Binder swaps against an archaeal serine/threonine protein kinase

The target was a non-specific serine/threonine protein kinase from Archaea, or possibly one domain of it.

Target sequence: MRKGRSDKEFTRWSNLILKKGAEADIYLEDFKDIFGFEFFNEKVIIKKRVKKSYRIPAIDDNIREYRTIKEAKIINKAKVSGIYSPALYLVDLKDKKIVMEYVQGLRLKEHLLSNGIDKEIPLEIGRSIGRLHKAGIVHGDLTTSNMILNEGKVYFIDFGLSEDSEEIEKQGIDIHLLRQALESTHYDVSEELFKIILEGYSQIVGEEKKKEILLRIEQIEKRGRYRKRD

Starting binder: MSEERIKKVIDEGKEDYPVAYALIVLFKELFGDDASEKVKKKFKELLREASQFIDYSEEEAVKKVKEMLEELEEIEEE

A model of the two together, with the target as the first chain:
């Protein structure tokens, strides 16, 4: 349920653009209008990668096609690994677009800001990230704005920066991004949330893997501190 | 539903998700909005799983779509 969202801005945008991104535009449409079924009343998300005029047209076309295919395959790989992610309905390589499930529910960011900590939700976030890393997926944008709570399930969305990798460095960066997002958005409870998320993570990847990840995060933070200092 | 028809529909959606596309088109052809609620529910489940088959060859996709349609027909006949 989308408490607190204003329908006025959505109505003003019509169904043309729900969100304009640097790489892609996001549209909200009705499944039945796209595919012609009256009984299937759910909405769909259309993610269309936009042309970049600073690229040679043929190169731009290839880059957008590659990124569209890669994102679709990663969303599918994530789903097979046992996490909740949007169902894919169509991948249109000519138009560089993906048509996928519109996951209804409250963004986890808003849920956490409006409610106290429910230990089960951060545990499941941790388990889900563990499943992603175990499957060789680095999400690349782990924020509570990219997580949706739907009927007690945590969905992960926006795999546009994701990649296939089992490298400890990249997995550490992934977890480090989450830590930074928690500190920025949920600063008063960020340490408690991160601790519980790591508990869930270790339930899937094991304590030894968690230790390796934490050591790598420390190294990343040390490098960042040096570089931020003049 | 004949494999020839399934293959034709897959060929028409060759640049798309062939299993998902063919399932959508052929469901509409065989059942439409008049399908039982059981069949509609199963169709939605199958459609949500269709992305698993993004890397299928044409022959593999035809076989998978046929299996899915046969499952739906069995449920409708109950």
């Amino acid at each position: 349920m989308r408490k607190g969202r204003s329908d006025k801005e959505f109505t003003r945008w019509s169904n043309l653009i729900l969100k304009k991104g640097a790489e892609a535009d996001i549209y909200l449409e009705d499944f039945k209008d796209i595919f012609g079924f009256e009984f299937f009343n759910e909405k769909v998300i259309i993610k269309k990668r936009v042309k970049k005029s600073y690229r040679i047209p043929a190169i731009d076309d290839n880059i957008r096609e590659y990124r569209t295919i890669k994102e679709a395959k990663i969303i599918n790989k994530a789903k097979v690994s046992g996490i909740y992610s949007p169902a894919l309905y169509l991948v249109d390589l000519k138009d560089k677009k993906i048509v996928m499930e519109y996951v209804q529910g409250l963004r986890l960011k808003e849920h956490l800001l409006s409610n106290g900590i429910d230990k089960e939700i951060p545990l499941e976030i941790g388990r889900s990230i563990g499943r992603l890393h175990k499957a060789g997926i680095v999400h690349g944008d782990l924020t509570t704005s990219n997580m949706i709570l739907n009927e007690g399930k945590v969905y992960f969305i926006d795999f546009g920066l994701s990649e296939d990798s089992e490298e400890i460095e990249k997995q550490g960066i992934d977890i480090h991004l989450l830590r930074q997002a928690l500190e920025s958005t949920h600063y008063d409870v960020s340490e408690e949330l991160f601790k519980i998320i790591l508990e869930g993570y270790s339930q899937i990847v094991g304590e030894e893997k968690k230790k390796e990840i934490l050591l790598r995060i420390e190294q990343i933070e040390k490098r960042g501190r040096y570089r931020k200092r003049d | 539903m004949s494999e020839e028809r399934i293959k034709k529909v897959i060929d028409e959606g060759k640049e798309d998700y062939p299993v998902a596309y063919a399932l959508i088109v052929l469901f509409k052809e065989l059942f439409g909005d008049d399908a039982s609620e059981k069949v509609k529910k199963k169709f939605k489940e199958l459609l949500r799983e269709a992305s698993q088959f993004i890397d299928y060859s044409e022959e593999e996709a035809v076989k998978k779509v046929k299996e899915m349609l046969e499952e739906l027909e069995e449920i409708e006949e109950e």

All structures and binding outcomes here were predicted by computation, not measured at the bench.

1. The first mutant carried the binder swaps I24->V, D33->G and L47->I. It underperformed the starting design in silico and was dropped. Helical I24 had rested against target F35 and F37, and helical L47 against target F31 and Y89, while loop residue D33 had hydrogen-bonded to the target backbone at E38 and F39. The mutant could not be placed reliably, so its contacts offered no explanation.

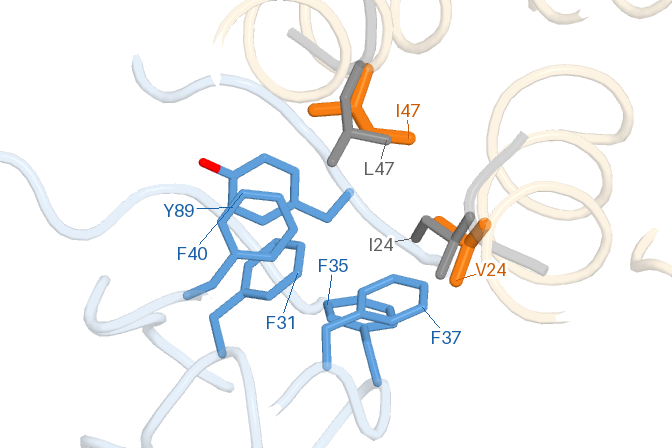
I24->V and L47->I, with old side chains gray, new ones orange, and target F31, F35, F37, F40 and Y89 blue. These views use one predicted model apiece and draw its polar contacts as dashes; the description keeps to bonds found in a majority of the models.

2. Two loop swaps, D16->N and I54->M, strengthened the modelled interaction, and this mutant became the current lead. N16 still touched target L90 but no longer put a negative charge beside target D92. The longer, flexible M54 reached target A72 and N76 as well as K73. Reduced repulsion, broader packing or both may have helped.

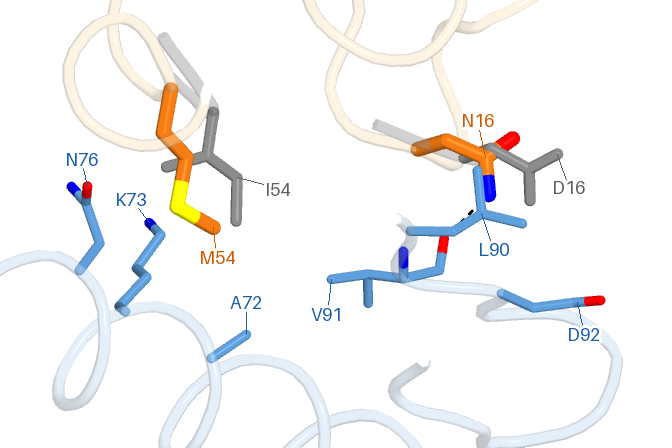
D16->N and I54->M with target A72, K73, N76, L90 and D92.

3. P18->A with D33->K gave a predicted loss against the current lead. Position 18, in binder helix 2, had no stable target contact either way. K33 gave up the aspartate's hydrogen bonds to the backbone of target E38 and F39, plausibly because a lysine side chain cannot accept bonds from backbone amides.

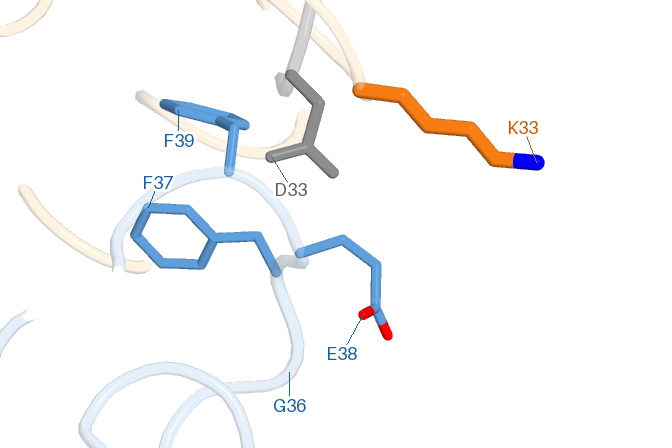
D33->K with target G36, F37, E38 and F39.

4. With K28->M in helix 2 and K40->M in helix 3, the modelled interaction got weaker, and neither swap was kept. M28 stayed against target F37 but lost the hydrogen bond to the G36 backbone. Binder position 40 traded target F39 for F37 and F40, and binder D33 let go of target E38. The added nonpolar packing may have been a poor exchange for polar contacts.

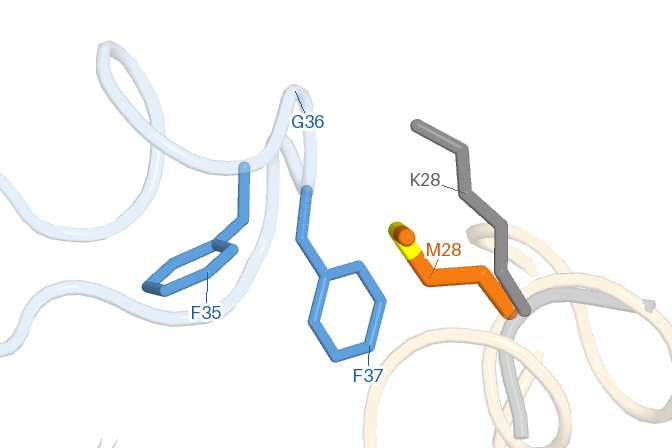
K28->M with target F35, G36 and F37.

5. The mutant combining K28->L and M54->Y underperformed the current lead in silico. L28 touched target F37 but made no bond to the G36 backbone. Of methionine's three target partners, Y54 kept only K73, and binder Q52 lost its backbone hydrogen bond to target N76. A rigid ring may have suited this target helix less well than a flexible chain.

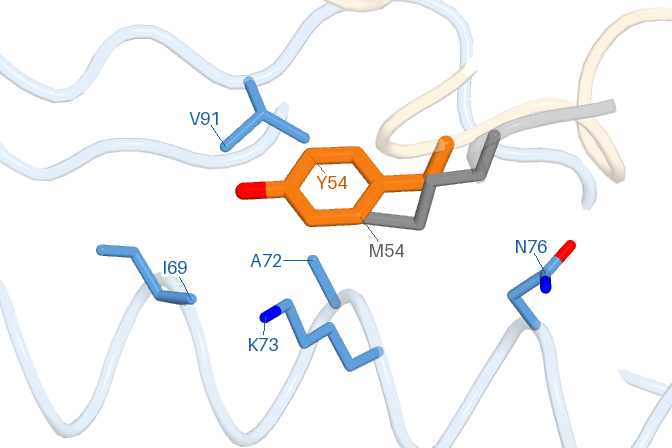
M54->Y with target A72, K73 and N76.

6. The loop swaps Y17->F and M54->H produced a predicted loss and were discarded. Without the hydroxyl, F17 kept target L88 but exchanged V91 for A72 and N76. H54 touched only target N76, which again lost its bond to the binder's Q52 backbone. Either rearrangement could have been responsible.

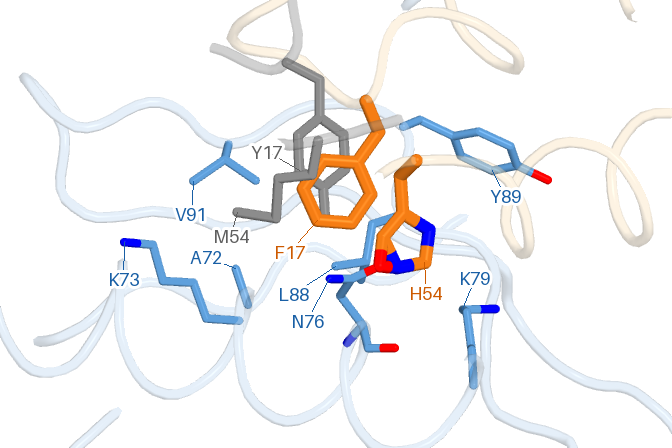
Y17->F and M54->H with target A72, K73, N76, L88 and V91.

7. Carrying Y17->L, K66->L and E77->K, the next mutant outperformed the current lead in silico and replaced it. L17 kept target L88 and V91 and added Y89, suggesting that leucine fitted this hydrophobic stretch well. Binder K28 also gained a hydrogen bond to the backbone of target F35. Positions 66 and 77, in binder helix 4, made no lasting target contact before or after, though indirect effects remained possible.

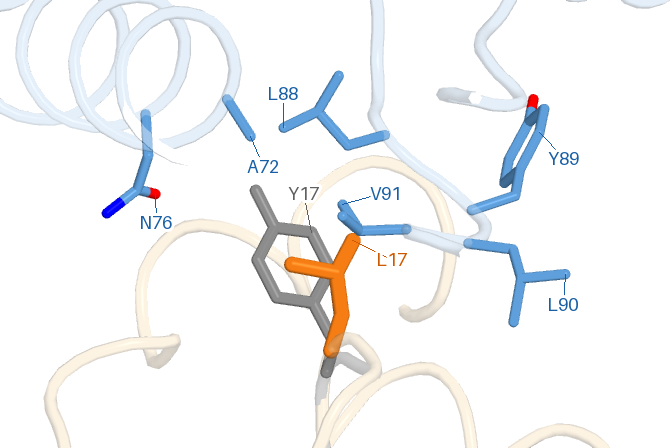
Y17->L with target L88, Y89, L90 and V91.

8. K40->L and A61->I weakened the modelled interaction, so the current lead stood. L40 lay against target F39 as lysine had, and position 61 in binder helix 4 stayed off the interface. Binder D33, however, lost both its packing and its backbone bond at target E38, so the cost may have come through neighbouring contacts.

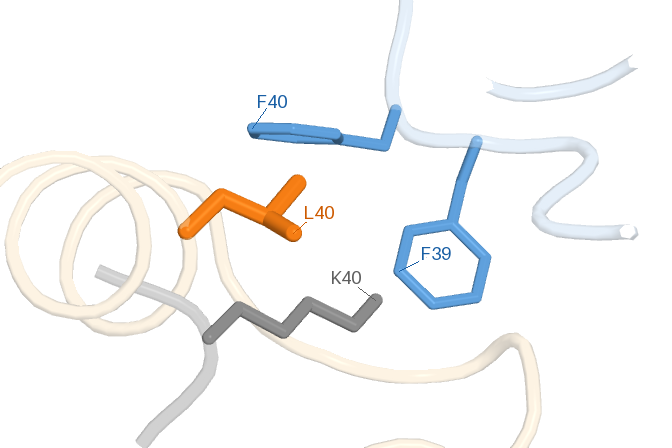
K40->L with target F39 and F40.

9. N16->F, Y21->H and Q52->K together brought a predicted gain and were carried forward. Whereas N16 had touched target L90, the larger, nonpolar F16 reached target I69, K73 and V91. In helix 3, K52 preserved the contacts with target N76 and V80 and added packing against K79. In helix 2, H21 gave up only a marginal contact with target L90. The extra packing was a likely source of the gain, though no swap was tested alone.

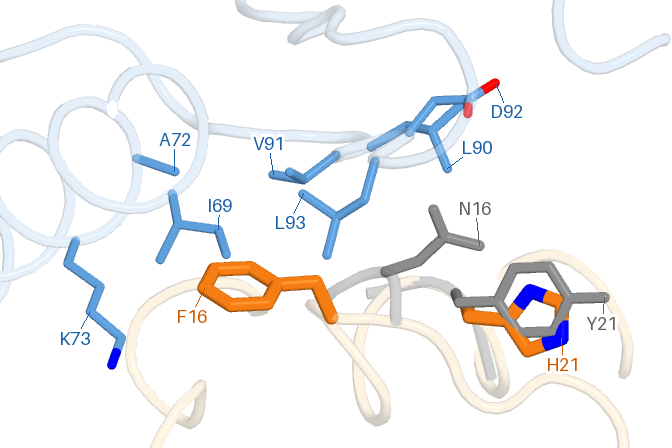
N16->F and Y21->H with target I69, K73, L90 and V91.

10. Pairing K28->L with K40->V made the modelled interaction much weaker than the current lead's. L28 kept target F37 but lost the bond to the F35 backbone. V40 touched target F40 in addition to F39, yet binder D33 lost both its hydrogen bonds to the target backbone. As in mutant 4, nonpolar residues at these two positions seemed to unsettle the polar contacts along the target loop.

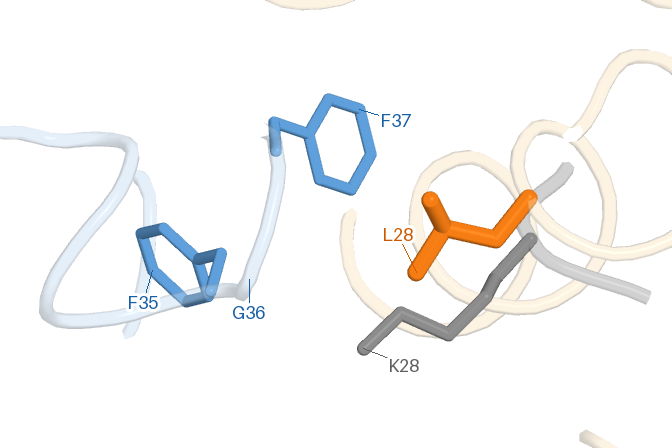
K28->L with target F35, G36 and F37.

11. The helix 3 swaps F43->K and K52->R led to a large predicted loss and were rejected. F43 had nestled among target F37, F39 and F40, whereas K43 only grazed F39. R52 bonded to the backbone of target K79 but left N76 and V80, and the binder shifted on the target. Putting a charge into an aromatic cluster was a plausible cause, although R52 may have contributed.

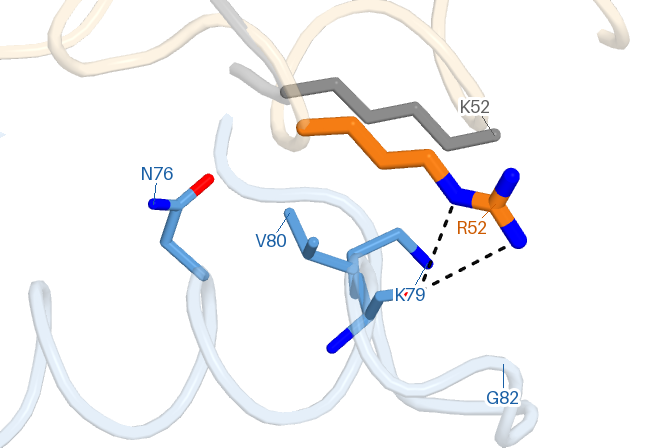
K52->R with target N76, K79, V80 and G82.

12. The P18->A and E76->A mutant fell far short of the current lead in silico. Neither binder position, in helices 2 and 4 respectively, held a consistent target contact before or after, so direct contacts did not explain the result. Elsewhere, binder F43, R48 and K52 lost contacts with target F40, A87 and N76, respectively. Since P18->A also appeared in mutant 3, the proline may have helped shape the binder.

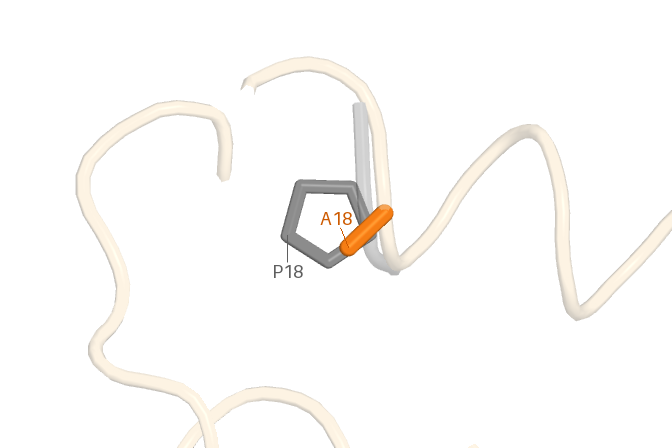
P18->A, with no target residue near enough to be drawn.

13. After F43->Y and M54->F, the modelled interaction was far weaker, and both swaps were set aside. Y43 kept target F37 and F40 but lost F39, whose backbone also lost its bond to binder D33. F54 added target A72 and L88 to K73 and N76, so broader contact did not ensure a better prediction. The tyrosine hydroxyl may have been unwelcome among the phenylalanines, or the ring at binder position 54 too bulky.

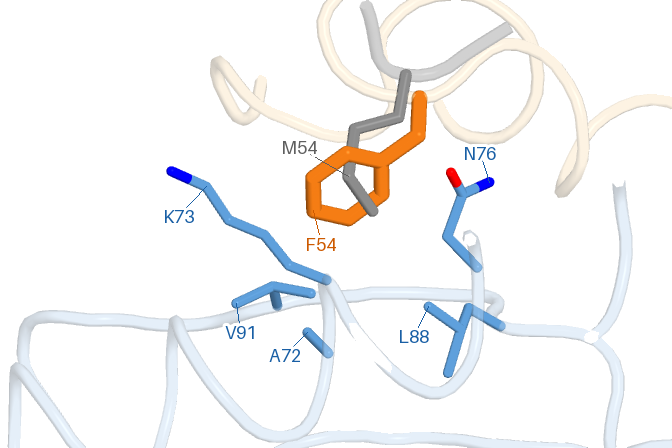
M54->F with target A72, K73, N76 and L88.

14. E15->Q with F43->L yielded a predicted gain, making this mutant the current lead. Loop residue Q15 only brushed target L90 and V91, as glutamate had. L43 kept target F37 and F39 but released F40, which now met binder E37, while binder K40 gained a bond to the backbone of target E38. A smaller, still nonpolar residue may have let the helix settle differently, though other contacts were lost and Q15 could also have mattered.

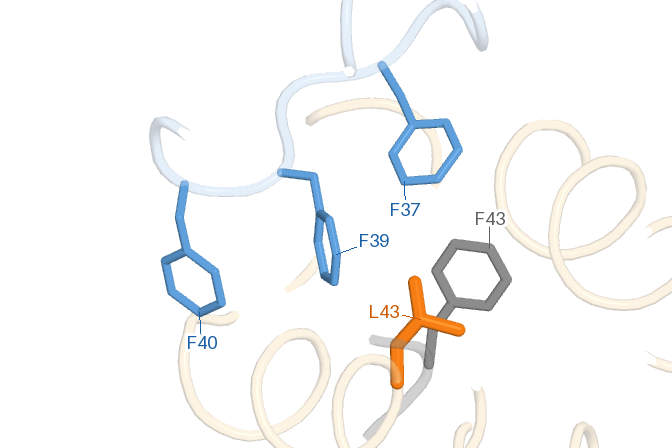
F43->L with target F37, F39 and F40.

15. A mutant with G13->N, F16->N and K40->L underperformed in silico and was not kept. N13, in helix 1, picked up only a faint contact with target L90. N16 merely skimmed target I69, V91 and L93, where phenylalanine had packed against I69, K73 and V91. L40 retained target F39 and F40 but lost the bond to the E38 backbone. Both the thinner packing and the missing bond could have contributed.

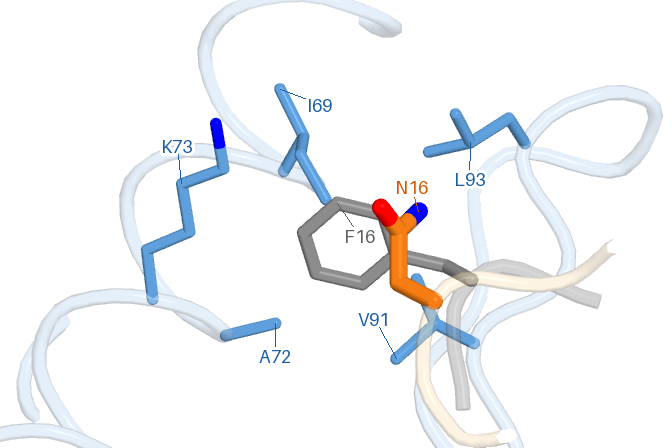
F16->N with target I69, K73, V91 and L93.

16. With K28->D and D33->N, the modelled interaction got stronger, and both swaps were kept. Binder position 28 went from touching target G36 and F37 to touching F37 and F39. N33 still lay against target E38, but its hydrogen bond went to the F39 backbone instead. Binder I24, V25 and F27 picked up target F31, F37 and F39, respectively, while a few other contacts lapsed. The pair may have reseated helix 2 while keeping polar groups beside the target loop.

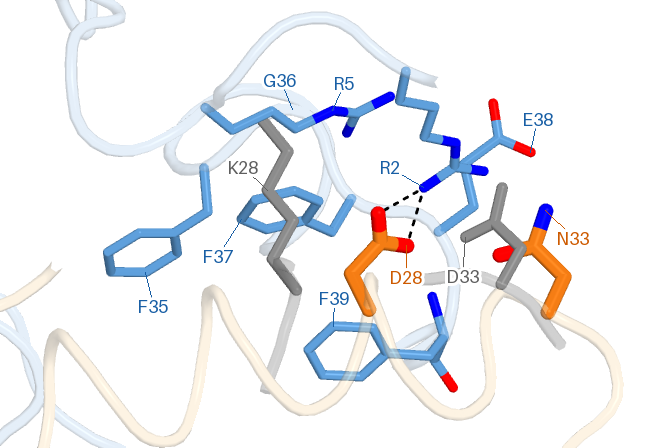
K28->D and D33->N with target R2, R5, G36, F37, E38 and F39.

Mutant 16 was the best design overall. It far outperformed the start in silico, with a confidently predicted interface, and carried E15->Q, D16->F, Y17->L, Y21->H, K28->D, D33->N, F43->L, Q52->K, I54->M, K66->L and E77->K.

Final binder: MSEERIKKVIDEGKQFLPVAHALIVLFDELFGNDASEKVKKKLKELLREASKFMDYSEEEAVKKVLEMLEELEEIEKE

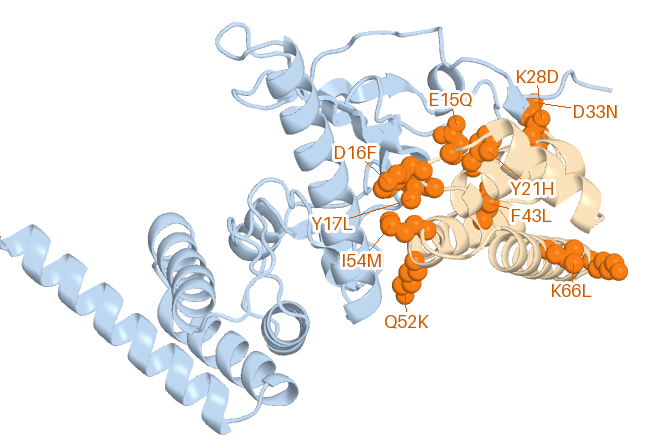
The whole final complex, with the target pale blue, the binder pale orange and side chains that differ from the start as orange spheres.

Because swaps always came in groups, preferences at single positions remained inferences. The predictions favored nonpolar binder residues over two target patches: F16 and L17 against the surface formed by target I69, L88, L90, V91 and L93, and binder I24, V25, F27, L43 and L47 against the aromatic cluster of target F31, F35, F37, F39, F40 and Y89. Beside the target loop at F37 to F40, they favored polar binder residues, with D28 and N33 as a pair and lysine at 40. Along the target helix bearing N76, they favored binder K52 and a flexible methionine at 54. Binder K44 and R48, never varied, supplied salt bridges to target E42 and E101, and binder S51 hydrogen-bonded to target N76.

In the combinations tried, the predictions disfavored binders with nonpolar residues at 28 or 40, glycine or lysine at 33, lysine or tyrosine at 43, aromatic rings at 54, or alanine in place of P18.